# Designing a nanobody against CtsR

The target is the transcriptional regulator CtsR from Proteinivoraceae.

Target sequence: MSSLSNQIEKYIKSLLKMSSNNQVVIKRNELAFILSCVPSQINYVLQTRFTPERGFKVESQRGGGGYIRITKITPSAEETMRYLSDMLEKGISYNQCKDLVLRLQDEGIFTKREGKILIEITKAEVLGIPLPLRDRIRAEILKNALTSVIE

Starting nanobody, numbered sequentially along the chain: QVQLQESGGGLVQPGGSLRLSCSASGSDFTANLFGWYRQALGKQRELVANITKSGEADYIDSVKGRFTISRDNAKNMVYLQMNSLKPEDTAVYFCNAVNQDVGDEPMLTFYWGQGTQVTVSS

A model of the two together, with the target as the first chain:
Amino acid sequence: MSSLSNQIEKYIKSLLKMSSNNQVVIKRNELAFILSCVPSQINYVLQTRFTPERGFKVESQRGGGGYIRITKITPSAEETMRYLSDMLEKGISYNQCKDLVLRLQDEGIFTKREGKILIEITKAEVLGIPLPLRDRIRAEILKNALTSVIE
Amino acid sequence: QVQLQESGGGLVQPGGSLRLSCSASGSDFTANLFGWYRQALGKQRELVANITKSGEADYIDSVKGRFTISRDNAKNMVYLQMNSLKPEDTAVYFCNAVNQDVGDEPMLTFYWGQGTQVTVSS
Repeated sequence: MSSLSNQIEKYIKSLLKMSSNNQVVIKRNELAFILSCVPSQINYVLQTRFTPERGFKVESQRGGGGYIRITKITPSAEETMRYLSDMLEKGISYNQCKDLVLRLQDEGIFTKREGKILIEITKAEVLGIPLPLRDRIRAEILKNALTSVIE
Repeated sequence: QVQLQESGGGLVQPGGSLRLSCSASGSDFTANLFGWYRQALGKQRELVANITKSGEADYIDSVKGRFTISRDNAKNMVYLQMNSLKPEDTAVYFCNAVNQDVGDEPMLTFYWGQGTQVTVSS
């Protein structure tokens, strides 16, 4: 993990913190200029660290000036339930699950104790089954966990 | 139009201190984010520190513990206190301000100062 990727992530998060709408729009080339990096390094950070599971939505447009719109999202419990329902067939990776649990913990939907339990019990070595079924069961576990605490 | 003016650069011996100042002028301007950048001769410009309107500051690793960024929102000023200066800190230091447009589109506008030279040599 390069320190440049950490600097890019930290800077983008600083921009979001200053925003009144939890959203920033910036040209990719301008961001690259400010951070003294190439656009591919920015794309990598956006793809790997600004995911919906981490609470971000990234929209980018090639050719139309190269704008990037980054939104800090706080989906409702209902929206999160719909996401998990859609993932029952595709499955959710351990890293996606961990990111989502930590986000829901930060939002106060899961307690720290609940989040810690969910992170441990959804590990690949605990589930002990092969892909793709392992990821599908992980999604099912997380959906049922969320249903239990909303009610 | 927003204009940034840096001051406080100069020549200093290793181990010395300098305090950079940057004033932002413009009607009703309050920067959402202030930053200090530096560019050494023959090198790319790099971020040094930034600070949000609420006072949250971040630094690159090479200056942590030696540099302190601060701001005075009432005066629309940002400062960089540089202690324990090293020859590798020699660079032109630029003030940067970031503002977000009011309205439905949160477009960012970036403002840059002209730079102030900091030279650390024995």

Every structure and binding outcome here comes from computation, not from experiment.

## CDR3 and CDR2 against the target's helices

Round 1 makes Q100I+F110Y in the binder's CDR3, and the pair is expected to help. Gln100 hydrogen-bonds to target Ser19 and the Gln23 backbone, whereas Ile100 nestles among target Leu15, Met18, Ser19 and Val24. This largely nonpolar patch plausibly suits a hydrocarbon better than an amide. Tyr110 keeps phenylalanine's contacts with target Glu30 and Ile34 but loses Ile26. Neither substitution can be credited alone, and both enter the baseline, the best design so far.

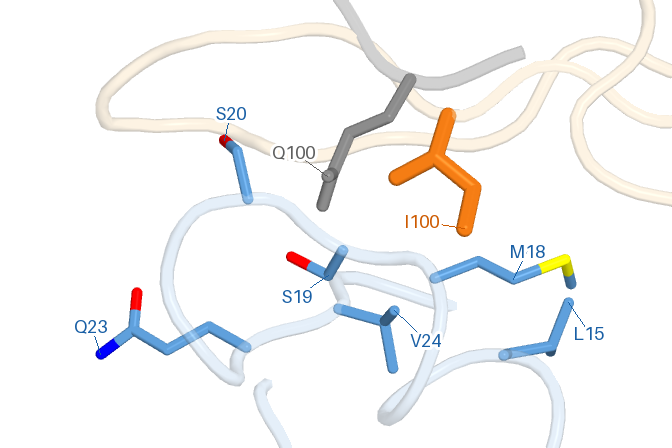
Q100I near target Leu15, Met18, Ser19 and Val24, with the old side chain gray, the new one orange and target residues blue. Dashes in these pictures mark polar contacts in a single prediction; the text goes by what most predictions agree on, which may be fewer bonds.

Round 2, N50E+I100F, is expected to hurt greatly, so the baseline stays. Binder Asn50, in CDR2, only grazes target Tyr11, while Ile100 occupies the nonpolar patch. The variant cannot be placed reliably on the target. An unpaired charge or an oversized ring could be responsible.

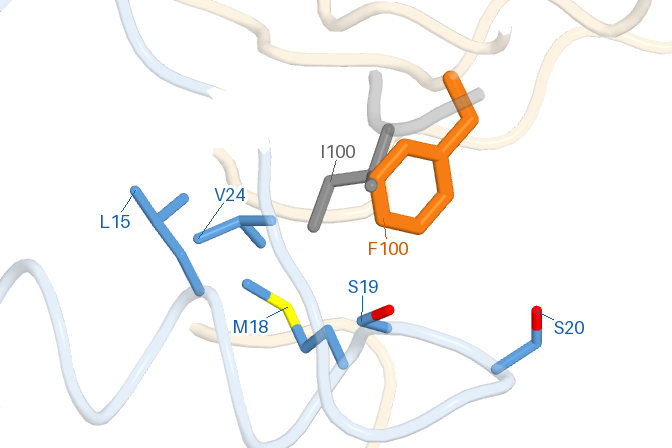
I100F, laid onto the earlier design's pose, beside target Leu15, Met18 and Val24.

In round 3, D58N alone is expected to hurt badly and is dropped. Asp58 of CDR2 forms a salt bridge with target Lys10; with Asn58, no dependable binding arrangement emerges. Asparagine has nearly the same shape without the charge, which suggests that the charge is what matters.

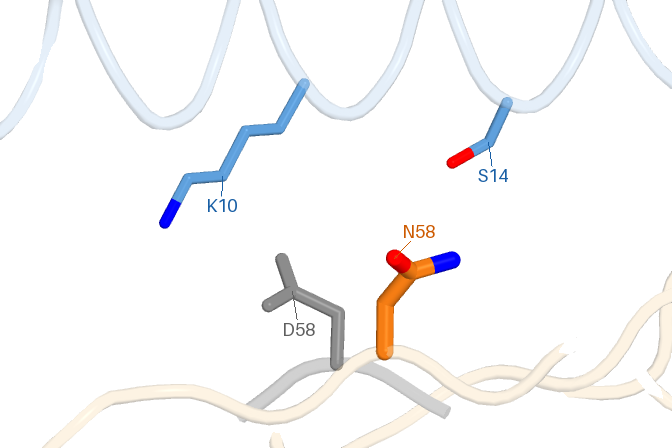
D58N beside target Lys10 and Ser14.

Round 4 tries G103S+Y110L, which is expected to hurt severely and is discarded. In the baseline, binder Gly103 hydrogen-bonds through its backbone to target Asn21, and Tyr110 lies against target Glu30 and Ile34. The variant's placement is uncertain. Losing either glycine's flexibility or the broad aromatic face might explain the result.

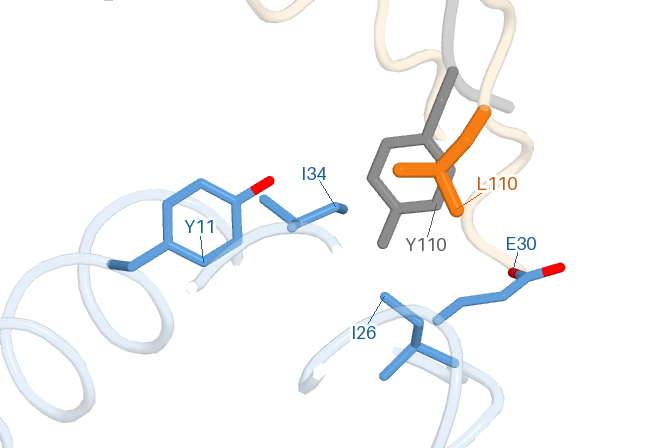
Y110L among target Tyr11, Ile26, Glu30 and Ile34.

V98L+Y110A, in round 5, is also expected to hurt greatly and is not kept. Binder Val98 only brushes target Tyr11 and Leu15, and the variant yields no trustworthy complex. Removing the ring at binder position 110 is the common thread with round 4, although the larger Leu98 may contribute.

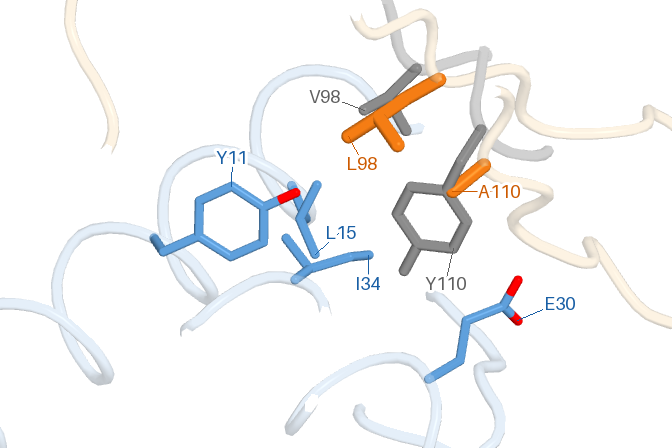
V98L+Y110A near target Tyr11, Leu15, Glu30 and Ile34.

## CDR3 along the target's Val25 strand

Round 6 brings I100H+P106S, expected to hurt and so set aside. Binder His100 touches target Met18 and hydrogen-bonds to its backbone, but gives up the rest of isoleucine's patch. Binder Ser106 keeps proline's backbone bond to target Val25, while trading packing on Gln23 and Val24 for hydrogen bonds to Asn21 and Gln23. The new polar bonds apparently do not repay the lost packing.

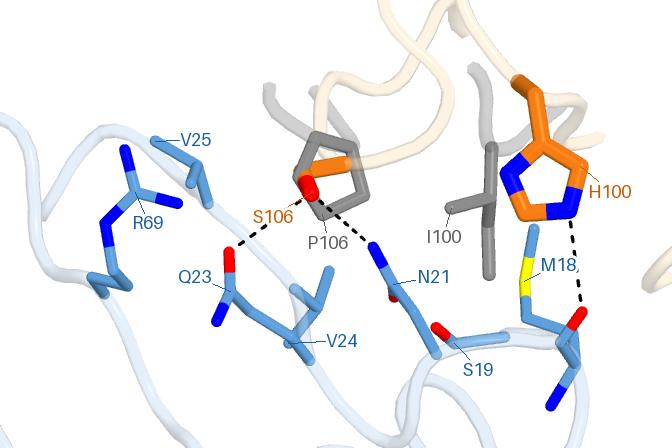
I100H+P106S with target Met18, Asn21, Gln23, Val24 and Val25.

Round 7's L108V is expected to help, and it joins the baseline. Binder Leu108 contacts target Leu15 and Ile26; Val108 rests on Val24 and Ile26 and pairs its backbone with that of Val25. Valine is beta-branched and favors an extended chain, which may suit pairing with a strand. Elsewhere, a few contacts disappear, while binder Tyr110 gains a hydrogen bond to target Tyr11 and binder Trp112 meets target Phe33.

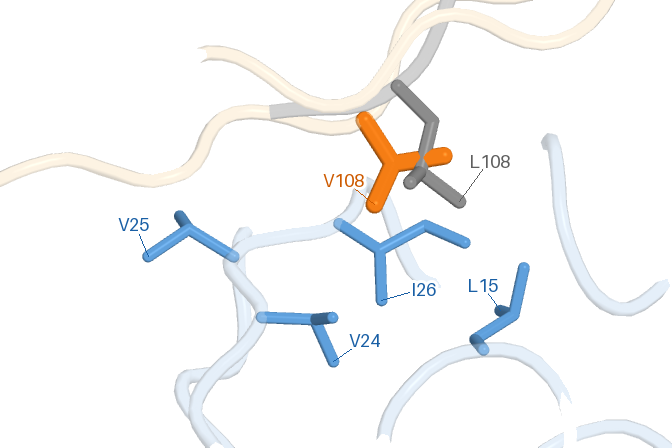
L108V beside target Leu15, Val24, Val25 and Ile26.

In round 8, M107P+Y110F is expected to hurt, leaving the baseline unchanged. Binder Met107 spans target Val25 and Tyr67, but Pro107 reaches only Tyr67. Binder Phe110 retains the ring's packing without the hydrogen bond to target Tyr11. This round alone cannot separate the two losses.

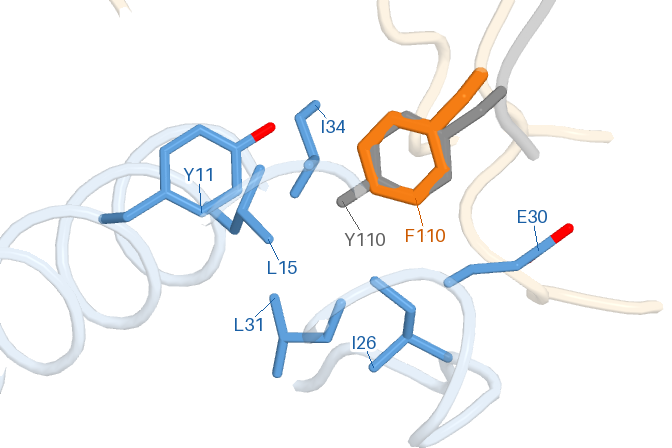
Y110F among target Tyr11, Ile26, Glu30 and Ile34.

Round 9 makes only P106D, which is expected to hurt greatly and is rejected. Binder Asp106 preserves the backbone bond to target Val25 and hydrogen-bonds to Ser20 and the Asn21 backbone. However, proline's packing on target Gln23, Val24 and Val25 disappears, as does the bond from binder Gly103 to target Asn21. A carboxylate, costly to strip of water, seems a poor replacement for a rigid nonpolar ring.

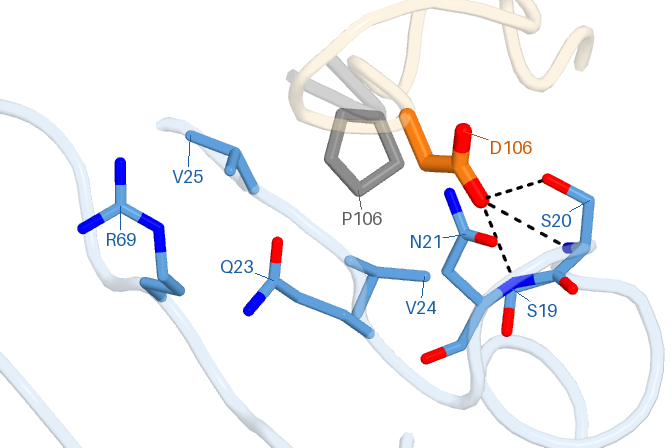
P106D near target Ser20, Asn21, Gln23, Val24 and Val25.

With I100P+P106D, round 10 is expected to hurt severely, and the baseline holds. The complex is too uncertain for contacts to be read. Asp106 is already damaging alone, and Pro100 may also distort the binder's loop or leave the target's nonpolar patch poorly covered.

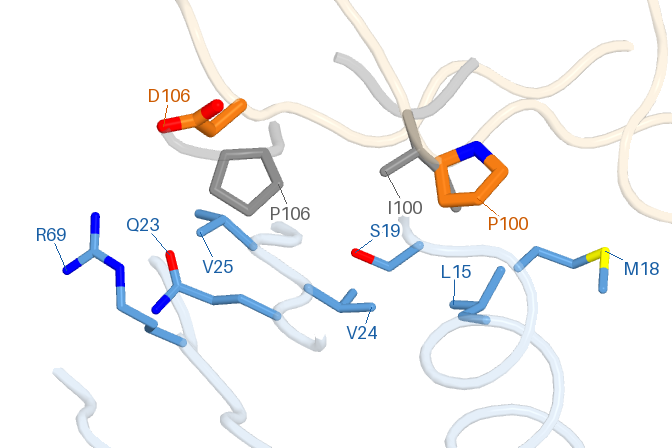
I100P+P106D with target Leu15, Met18, Gln23, Val24 and Val25.

Round 11 combines P106T+M107Y, which is expected to hurt and is not retained. Binder Tyr107 touches target Val25 and Tyr67, as methionine does. Binder Thr106 keeps the backbone bond and its contact with target Gln23, and adds a hydrogen bond to Asn21. Like serine and aspartate, though, it no longer packs against target Val24, a possible shared weakness.

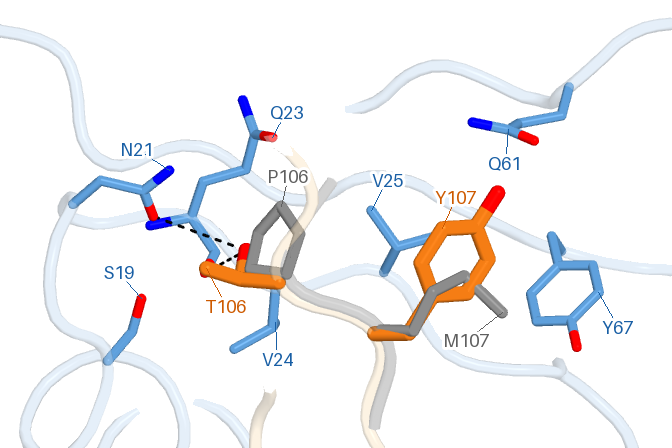
P106T+M107Y beside target Asn21, Gln23, Val25 and Tyr67.

## The CDR3 tip, its flanks and CDR1

Round 12 introduces E105S+Y110F, which is expected to help and becomes part of the baseline. Binder Glu105 forms a salt bridge with target Arg69, whereas Ser105 only skims Arg69 and Val25. Binder Phe110 again keeps its packing but loses the hydrogen bond to target Tyr11, and binder Asn32 regains contact with target Met18. These contacts do not readily explain the gain, but neither lost polar interaction appears essential.

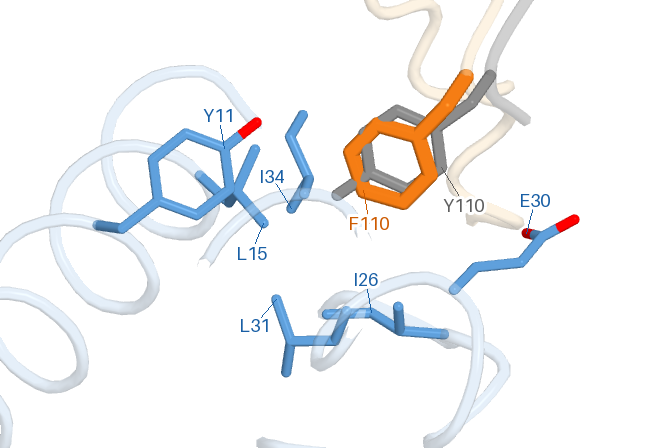
Y110F with target Tyr11, Ile26, Glu30 and Ile34 around it.

V102P, in round 13, is expected to make little difference, so the baseline keeps Val102. Both side chains merely brush target Ser20, consistent with a position that contributes little to the interface.

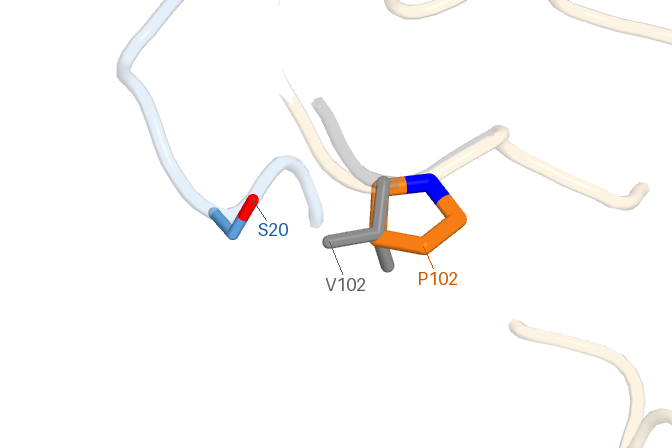
V102P next to target Ser20.

Round 14's A31R+S105G is expected to hurt and is dropped. In CDR1, Ala31 has no lasting target contact, and Arg31 only grazes target Met18. Binder Gly105 loses serine's light contacts. Elsewhere, contacts shift both ways, including binder Ile100 leaving target Val24. Glycine might loosen the loop, but arginine could equally be at fault.

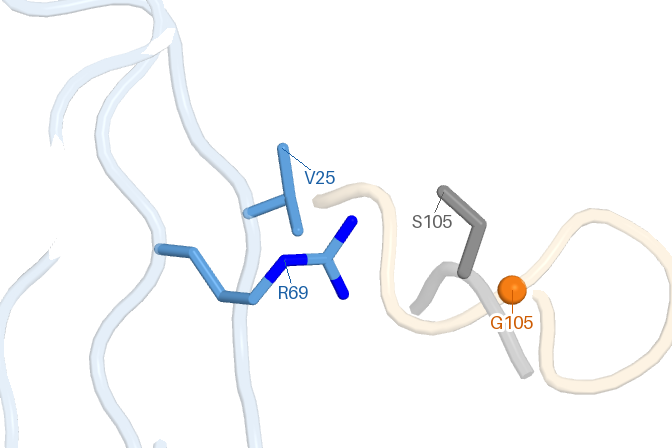
S105G near target Val25 and Arg69.

Round 15 makes M107P alone; it is expected to hurt, and Met107 stays. Proline scarcely reaches target Val25 and loses Tyr67, while binder Ile100 and Pro106 lose contact with target Val24 and Gln23, respectively. Together with round 12, this points to proline as the likelier problem in round 8.

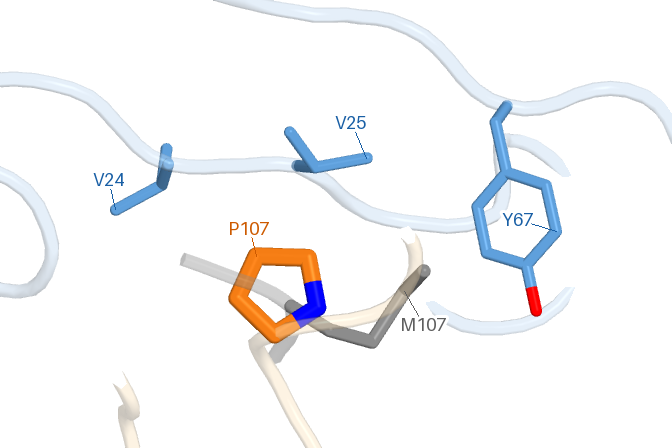
M107P beside target Val24, Val25 and Tyr67.

In round 16, A31R+M107P is expected to hurt greatly and is discarded. Binder Arg31 again only grazes target Met18. Here Pro107 keeps methionine's contacts with target Val25 and Tyr67, so lost local packing cannot be the whole explanation. Every Pro107 variant separates binder Ile100 from target Val24, suggesting a wider disturbance of CDR3, though the contacts do not explain the size of this loss.

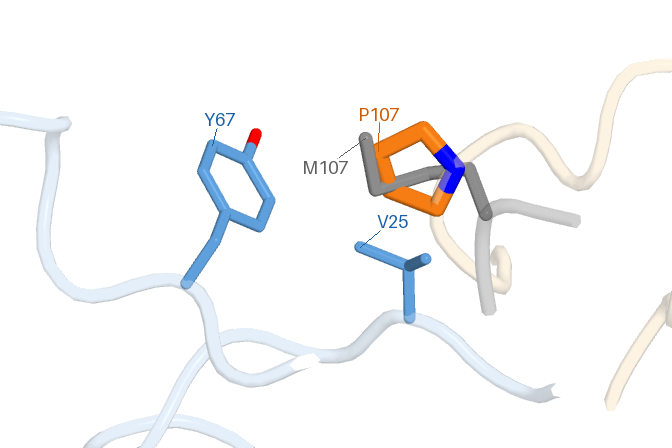
M107P with target Val25 and Tyr67.

## The whole interface

The best design is that of round 12, carrying Q100I+E105S+L108V, with position 110 back at its original phenylalanine. Together these substitutions are expected to help greatly relative to the start, and the interface is predicted with confidence.

Final sequence: QVQLQESGGGLVQPGGSLRLSCSASGSDFTANLFGWYRQALGKQRELVANITKSGEADYIDSVKGRFTISRDNAKNMVYLQMNSLKPEDTAVYFCNAVNIDVGDSPMVTFYWGQGTQVTVSS

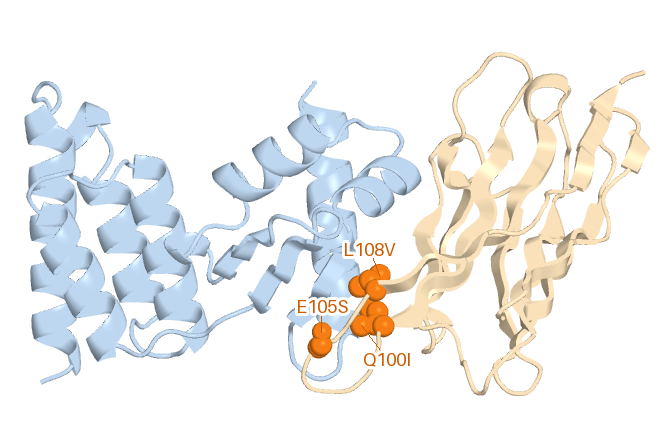
The final complex, with the target pale blue, the binder pale orange and side chains that differ from the start as orange spheres.

The predictions favor a largely nonpolar CDR3 whose backbone pairs with target Val25. On the binder, that means isoleucine at 100 for the patch around target Leu15, Met18 and Val24, followed by proline at 106, methionine at 107 and valine at 108 along the strand. They also favor an aromatic ring at binder position 110, against target Tyr11, Ile26, Glu30 and Ile34, and a negative charge at 58, facing target Lys10. Binder position 102 tolerates proline, and 105 can do without its salt bridge.

The predictions argue against neutralizing binder Asp58, placing proline at 107 or putting aspartate at 106. Less certainly, because the substitutions come in pairs, they disfavor other polar residues at 106, nonaromatic residues at 110, and phenylalanine, histidine or proline at 100.